# Side chains at the interface of a minibinder and an aldo/keto reductase

The target is an aldo/keto reductase from Clostridiaceae.

Target sequence: MEYVQLGNTGLEVSRLCFGGLVIGPLQVNLPVEKGADVIVRALDLGINFIDTADLYDTYSHIREAIKRTGKKPIVASRCYAYTREGAARSLEKARKELDMDVIDIFGLHEQESRLTLKGHEEALDYFFNAREKGLIKAVGVSTHNIEVVEACTEIPEIDAR

Starting binder sequence: GRLRLRPATEEEVGGLFRLKFLVIFSEDEIIILPMELSVLEDEDDDEPIIVAVFPEKVFDIDR

Co-folded model of the target and the binder:
Amino acid sequence: MEYVQLGNTGLEVSRLCFGGLVIGPLQVNLPVEKGADVIVRALDLGINFIDTADLYDTYSHIREAIKRTGKKPIVASRCYAYTREGAARSLEKARKELDMDVIDIFGLHEQESRLTLKGHEEALDYFFNAREKGLIKAVGVSTHNIEVVEACTEIPEIDAR
Amino acid sequence: GRLRLRPATEEEVGGLFRLKFLVIFSEDEIIILPMELSVLEDEDDDEPIIVAVFPEKVFDIDR
């Protein structure tokens, strides 16, 4: 297994990342115990990076796998919240259900356009504040659109404060 | 067993996009992590694992 440093975050991740969507109710819908079996197998192969989202409903599967192995994978999760209050609730749910005081990477799910990203600016601002408070190590934004990636590099709130 | 890595089909991931980006904002840089959904197969095991594969080079943007 090859491992990569994620810039200056202090996070060293396996180049293979376990995806949480497929085992959850949106796809195969494995019971917690069976989903955890799959995750444990990924961890035993040397994967230390897990990618999921609140919508995937797989926090309990991940929590169980962590409990069984005693390993501490790096977890990236995300939500569709667009208000500060919604962002706060989503992060607290993740921290509670994963039983993790600090989430490694947390933020916005599937931002489809520059306009979508701007419409979520309050939630994004909340996540930057949460990072400053030590509740998350890094803020994430997921997208299938390279123009949204470009827009993320232009966000002034990151540079200002 | 023998492990194999290949791109996932749309059928295997239920219509998910195989390529997506995770943009990561650290204290002093922006990391762009391109991700490709793939299947990790064990010849001795009938249950493949769906994984994301990162390129060797991760793109960093200093601020």
């Amino acid at each position: 297994m090859e491992y990569v440093q994620l810039g200056n975050t202090g996070l060293e991740v396996s180049r293979l990342c376990f995806g949480g969507l497929v085992i959850g109710p949106l796809q195969v819908n494995l019971p917690v115990e069976k989903g955890a079996d799959v995750i444990v197998r990924a961890l035993d192969l040397g994967i230390n990076f897990i990618d999921t989202a609140d919508l995937y409903d797989t926090y309990s599967h991940i929590r169980e796998a962590i409990k069984r192995t005693g390993k501490k994978p790096i977890v990236a999760s995300r939500c569709y919240a667009y208000t500060r209050e919604g962002a706060a609730r989503s992060l607290e749910k993740a921290r509670k259900e994963l039983d993790m005081d600090v989430i490694d990477i947390f933020g916005l799910h599937e931002q489809e356009s520059r306009l979508t990203l701007k419409g979520h600016e309050e939630a994004l601002d909340y996540f930057f504040n949460a990072r400053e408070k030590g509740l998350i190590k890094a803020v994430g934004v997921s997208t299938h659109n390279i123009e949204v990636v470009e827009a993320c590099t232009e966000i002034p709130e990151i540079d200002a404060r | 067993g023998r492990l194999r890595l290949r791109p996932a089909t749309e059928e295997e991931v239920g219509g998910l996009f195989r390529l997506k980006f995770l943009v990561i904002f650290s204290e002093d840089e922006i990391i762009i992590l391109p991700m490709e959904l793939s299947v990790l197969e064990d010849e001795d095991d009938d249950e493949p694992i769906i994984v994301a594969v990162f390129p060797e080079k991760v793109f960093d943007i200093d601020r």

All structures here are computer models, and all effects on binding are predicted from them rather than measured.

## The second strand and other contact sites

The first mutant of the binder has tyrosine in place of Phe21, histidine in place of Asp45 and leucine in place of Ile49. Its predicted affinity rises above that of the starting design, so it becomes the parent, the best design so far and the base for further changes.

On the binder's second strand, Tyr21 keeps the backbone hydrogen bond with target Thr143 and the contacts with Ile146 and Val149, and now also lies against Thr143 and His144. His45, in a loop, gives up a salt bridge with target Arg41, while Leu49, on the fourth strand, loses touch with target Phe18. The tyrosine may outweigh these losses, but the three effects cannot be separated.

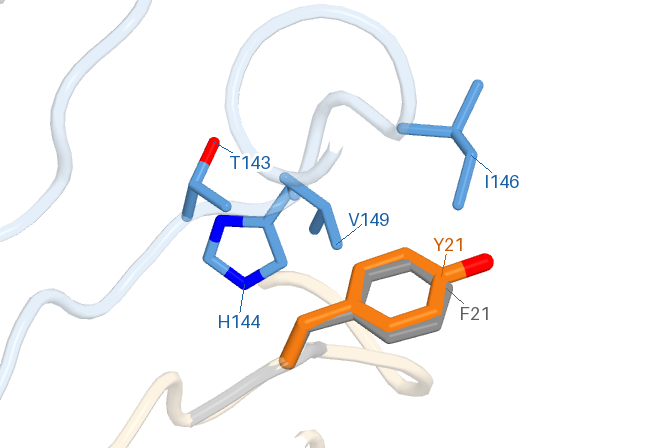
Tyrosine in place of Phe21, with the old side chain gray, the new one orange, and target Thr143, His144, Ile146 and Val149 blue. Dashes in these pictures mark polar contacts in a single prediction; the text counts only contacts that most of the models share.

The next mutant has threonine in place of Phe17, serine in place of Ala52, leucine in place of Val53 and glutamine in place of Glu56. It is expected to bind about as well as the parent, which stays. Gln56 replaces a close approach of like charges with a hydrogen bond to target Glu2. Thr17 reaches target His144, Leu53 reaches target Arg15, and Ser52 keeps its backbone pairing with target Cys17. Losses elsewhere, including a backbone bond to target Gly19, may cancel the gains.

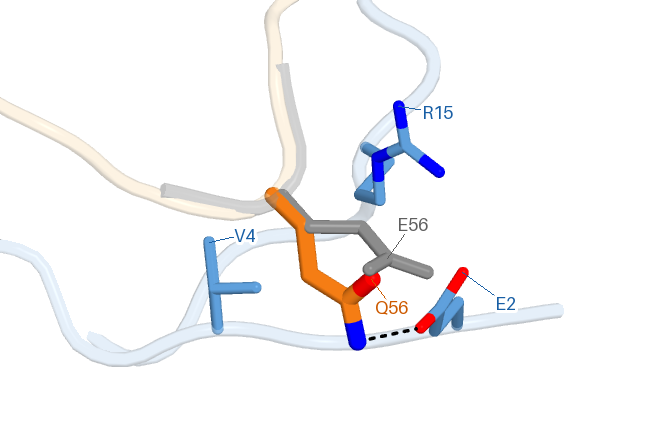
Glutamine in place of Glu56, beside target Glu2, Val4 and Arg15.

With histidine in place of Tyr21, the predicted outcome is essentially no change, and tyrosine stays. The backbone bond to target Thr143 survives, but the smaller ring rests only on Val149. Broad contact here may therefore matter less than the first mutant suggests.

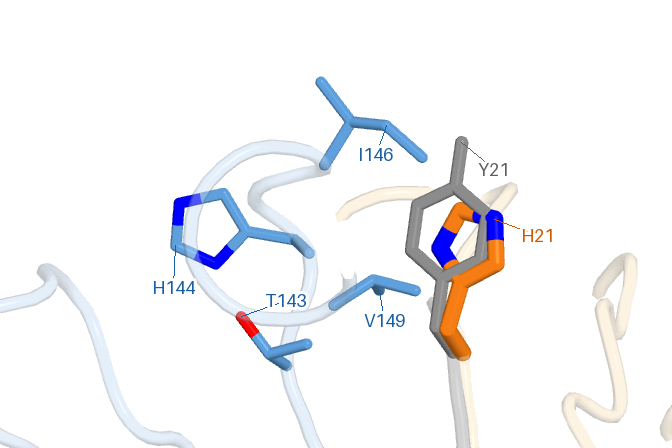
Histidine in place of Tyr21, beside target Thr143, His144, Ile146 and Val149.

The mutant with lysine in place of Leu5, arginine in place of Ile24 and aspartate in place of Glu29 is one to drop: it is predicted to bind far worse. In the parent, Leu5 covers target Leu16, Ile24 covers target Ile105, and Glu29 hydrogen-bonds to target Asn8. The mutant cannot be placed reliably on the target, so its contacts are unknown. Burying charge at two hydrophobic sites is a plausible cause.

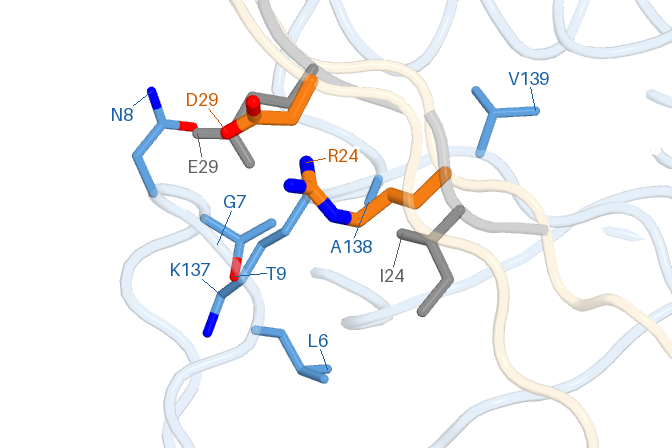
Aspartate in place of Glu29 and arginine in place of Ile24, laid onto the parent's pose near target Gly7, Asn8, Ala138 and Val139.

With isoleucine in place of Leu5, lysine in place of Leu16 and glutamate in place of Lys20, the binder keeps its predicted affinity, and the parent stands. Glu20 forms a salt bridge with target Arg78 but also approaches the negative Asp51, so attraction and repulsion may offset each other. Ile5 only grazes the target's Leu16, and the binder's Lys16 lets go of target Leu21.

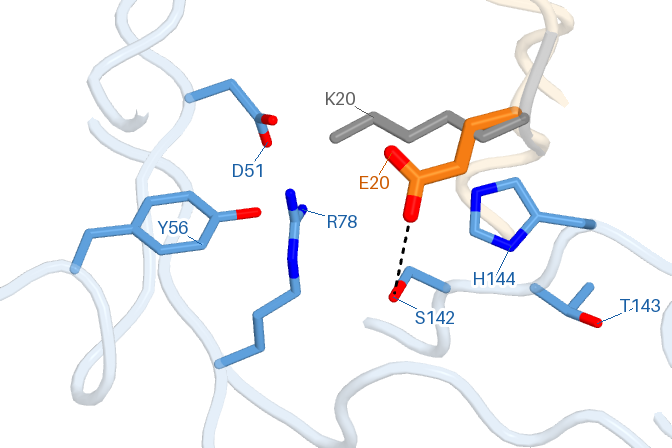
Glutamate in place of Lys20, near target Asp51, Arg78 and His144.

## Loop position 56 and the middle of the second strand

With serine in place of Glu56, computed affinity stays level, and the change is not kept. Serine still touches target Arg15 and removes the negative charge near Glu2, which suggests that this repulsion costs little.

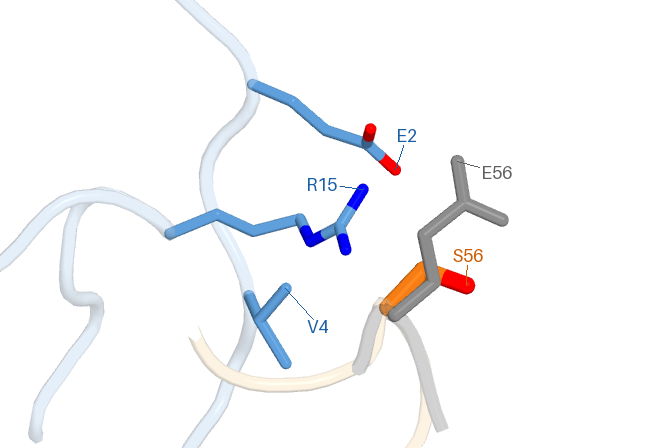
Serine in place of Glu56, near target Glu2, Val4 and Arg15.

The mutant with proline in place of Leu22 is expected to bind far less tightly than the parent and is discarded. Leu22 rests against target Ser142, between two binder residues that pair with the target's backbone. No trustworthy bound structure emerges for the mutant. Proline lacks an amide hydrogen and restricts backbone angles, so it probably disrupts the strand.

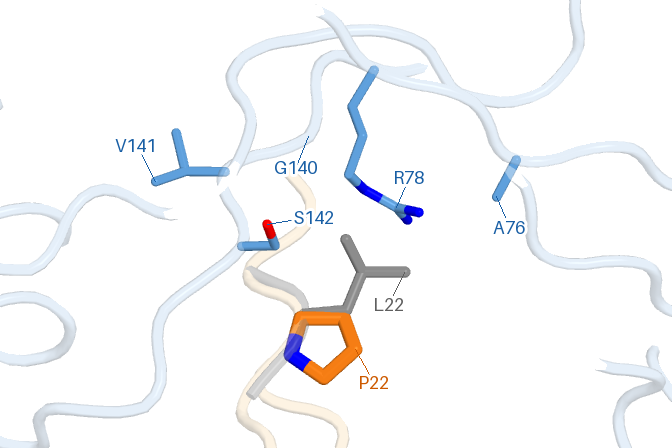
Proline in place of Leu22, with target Gly140, Val141 and Ser142.

Now take aspartate in place of Phe17, serine in place of Tyr21, leucine in place of Phe25 and tyrosine in place of Leu49. The predicted outcome is a large loss, and none is kept. Ser21 retains only its backbone bond, and Leu25 still meets target Phe128 and Val139 but falls short of Val141, Cys152 and Ile155. Asp17 gains contact with target His144, and Tyr49 a hydrogen bond to target Arg41. The thinner hydrophobic cover is a likely cause, though no change is isolated.

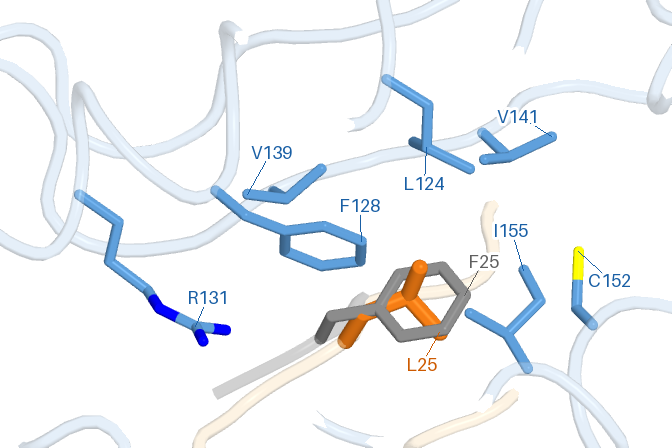
Leucine in place of Phe25, among target Phe128, Val139, Val141, Cys152 and Ile155.

Alanine in place of Leu22 is a change to drop, with weaker predicted binding. The contact with target Ser142 goes, the methyl group only brushes Val141, and the binder's Lys20, Tyr21 and Ile24 each lose some packing. Since alanine keeps a normal backbone, the leucine side chain itself appears useful.

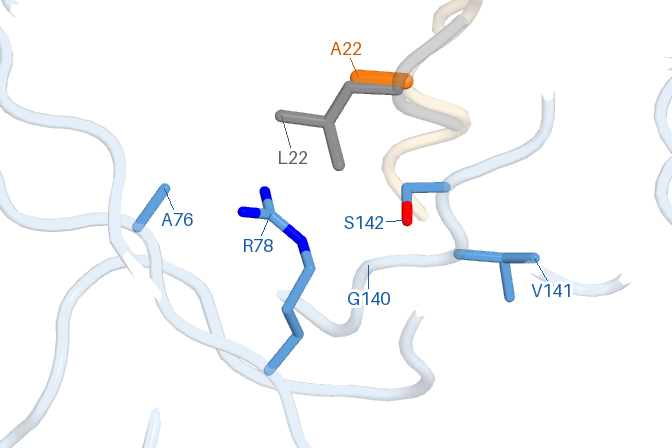
Alanine in place of Leu22, with target Gly140, Val141 and Ser142.

## The third strand and the loops

With asparagine in place of Ile30, the binder loses predicted affinity, so isoleucine stays. Ile30, on the third strand, lies against target Thr153, whereas asparagine hardly reaches Thr153 or Cys152. The binder's Ser26 also loses its backbone bond to target Arg131. A polar amide seems a poor substitute for a branched hydrophobic side chain that favors strands.

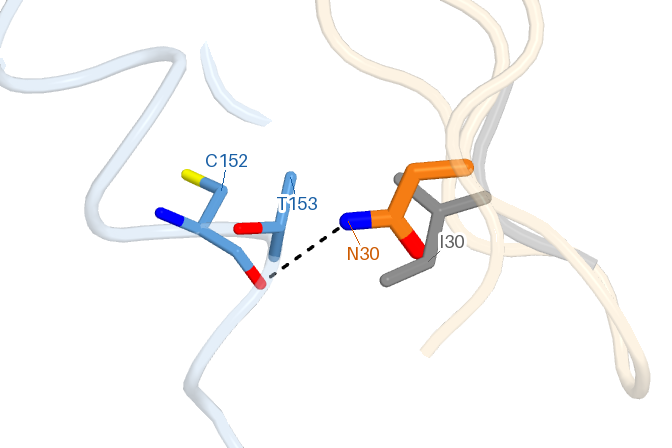
Asparagine in place of Ile30, beside target Cys152 and Thr153.

With threonine in place of Glu56, modelled affinity stays level, and the parent is retained. Threonine removes the charge near target Glu2 and scarcely meets Arg15, so neither interaction looks decisive.

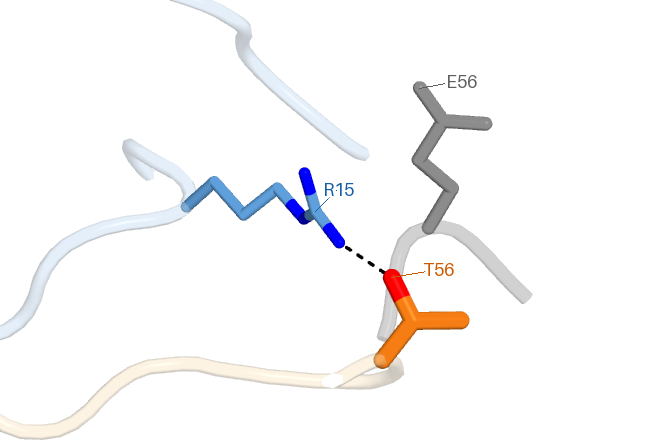
Threonine in place of Glu56 near target Arg15, with the parent laid onto the mutant's pose.

The mutant with glutamine in place of Glu29 is expected to bind more tightly and becomes the parent. Like glutamate, glutamine lies on target Gly7 and Asn8 and hydrogen-bonds to the Asn8 backbone, although the bond to that residue's side chain disappears. A neutral amide may be cheaper to withdraw from water than a carboxylate. New contacts elsewhere, with target Gly19 and Glu2, may also contribute.

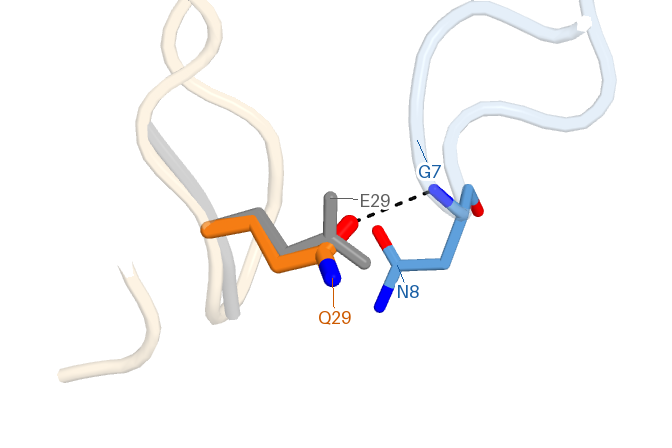
Glutamine in place of Glu29, beside target Gly7 and Asn8.

For alanine in place of Ser26, the predicted outcome is a loss, and serine stays. At the end of the second strand, the parent's serine hydrogen-bonds to target Asn8. Alanine preserves the backbone bond to target Arg131 but has no hydroxyl for Asn8. This may explain the result, together with more distant losses at target Glu110 and Arg15.

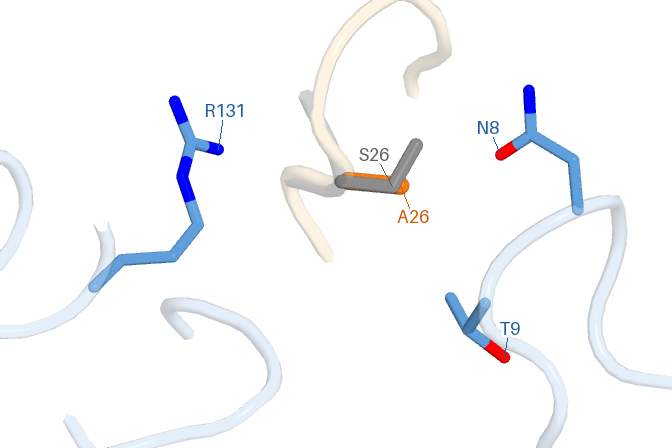
Alanine in place of Ser26, near target Asn8, Thr9 and Arg131.

## Around the fourth strand, and back to the second

The mutant with leucine in place of Ile32, isoleucine in place of Leu49 and glycine in place of Glu56 is dropped, as it is predicted to bind worse. Leu32 still meets target Val149, and Ile49 regains target Phe18. Gly56 loses the salt bridge that glutamate makes with target Arg15 in this parent. Glycine may also loosen the loop, but the blame cannot be assigned to one change.

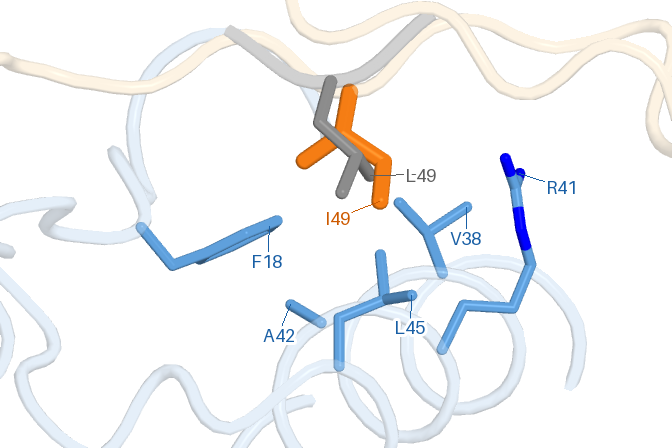
Isoleucine in place of Leu49, among target Phe18, Arg41 and Ala42.

With arginine in place of Glu56, the binder keeps its predicted affinity, and the parent is unchanged. Glutamate pairs with target Arg15 while sitting near the like charge of Glu2, and arginine does the reverse. A surface carrying both charges seems to prefer neither.

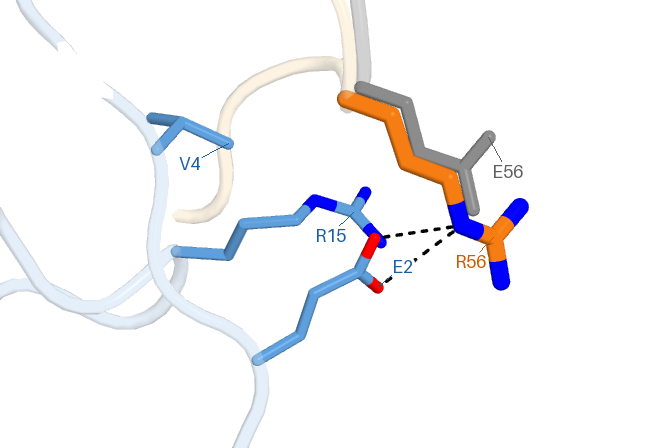
Arginine in place of Glu56, near target Glu2, Val4 and Arg15.

With isoleucine in place of Phe54, predicted affinity rises, and this mutant becomes the parent. Just past the fourth strand, isoleucine preserves the backbone bonds to target Arg15 and the packing against Arg15 and Phe49. It gives up target Val4, Val13 and Ser14 but reaches Cys17, while the binder's Val58 settles against target Leu6. Fit appears to matter more here than size.

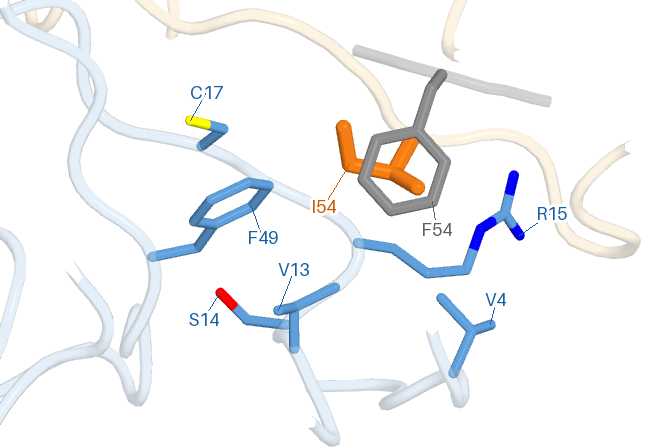
Isoleucine in place of Phe54, among target Val4, Val13, Arg15, Cys17 and Phe49.

The next mutant carries tyrosine in place of Leu5, methionine in place of Tyr21, tyrosine in place of Leu49 and tryptophan in place of Ile54. It is expected to bind far less tightly and is set aside. Trp54 loses the backbone-to-backbone bond with target Arg15, Tyr49 trades target Ala42 for Phe18 and Val38, and the binder's Glu47 loses its backbone bond to target Arg41. Tyr5 and Met21 retain their predecessors' contacts. The bulkier rings may push the backbones apart, though none is tested alone.

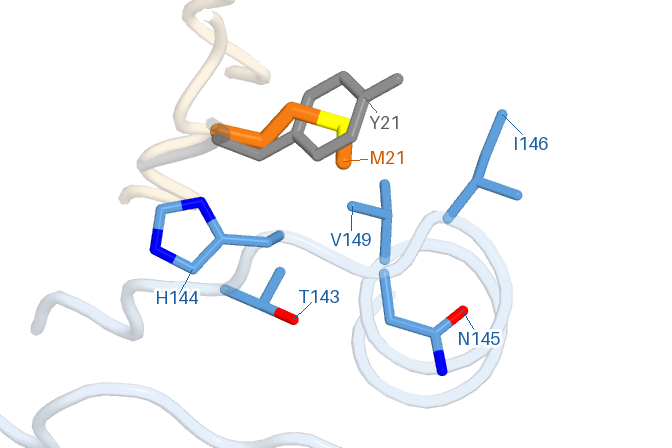
Methionine in place of Tyr21, beside target Thr143, His144, Asn145, Ile146 and Val149.

Consider isoleucine in place of Leu19, glutamine in place of Lys20, proline in place of Glu27 and serine in place of Ala52. The predicted outcome is an improvement, and all four are kept. Pro27 rests on target Arg131, which glutamate only skims, and may stiffen the loop between the second and third strands. Ser52 maintains the backbone bond with target Cys17. Ile19 and Gln20, however, lose packing against target Ser142 and His144 and a backbone bond to Thr143, so the contacts do not fully explain the gain.

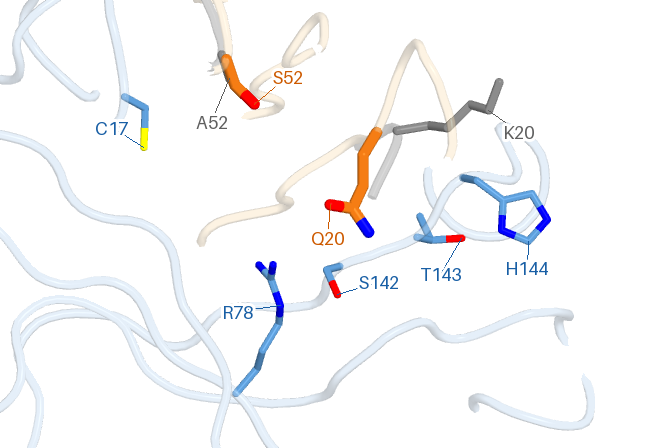
Serine in place of Ala52 and glutamine in place of Lys20, with target Cys17, Ser142, Thr143 and His144.

## The whole interface

This last mutant is the best design overall and is predicted to bind far better than the start. It carries forward Ile19, Gln20, Tyr21, Pro27, Gln29, His45, Leu49, Ser52 and Ile54.

Final binder sequence: GRLRLRPATEEEVGGLFRIQYLVIFSPDQIIILPMELSVLEDEDHDEPLIVSVIPEKVFDIDR

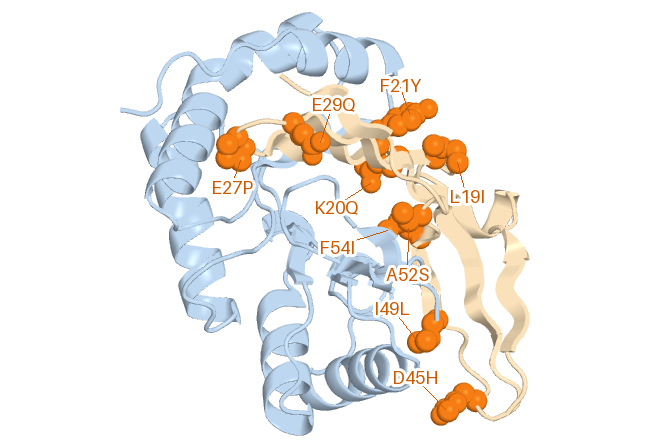
The final complex, with the target pale blue, the binder pale orange and the side chains that differ from the start as orange spheres.

The predictions favor a binder that pairs backbone to backbone with two target strands: positions 21, 23 and 25 with target Thr143, Val141 and Val139, and positions 52 and 54 with target Cys17 and Arg15. On this frame, single changes support leucine at 22, isoleucine at 30 and 54, a small hydroxyl side chain at 26 and a neutral amide at 29. Tyrosine and histidine serve about equally at 21. Phenylalanine at 25 and aliphatic residues at 5, 24 and 49 also look favorable, though that evidence comes only from combined changes. Position 56 accepts polar residues of either charge.

The predictions argue against proline within the paired strand, although it is accepted in the loop at 27, and against trimming position 22 or putting a small polar residue at 30. More tentatively, they disfavor charges facing target Leu16 and Ile105, and bulky rings at binder positions 49 and 54.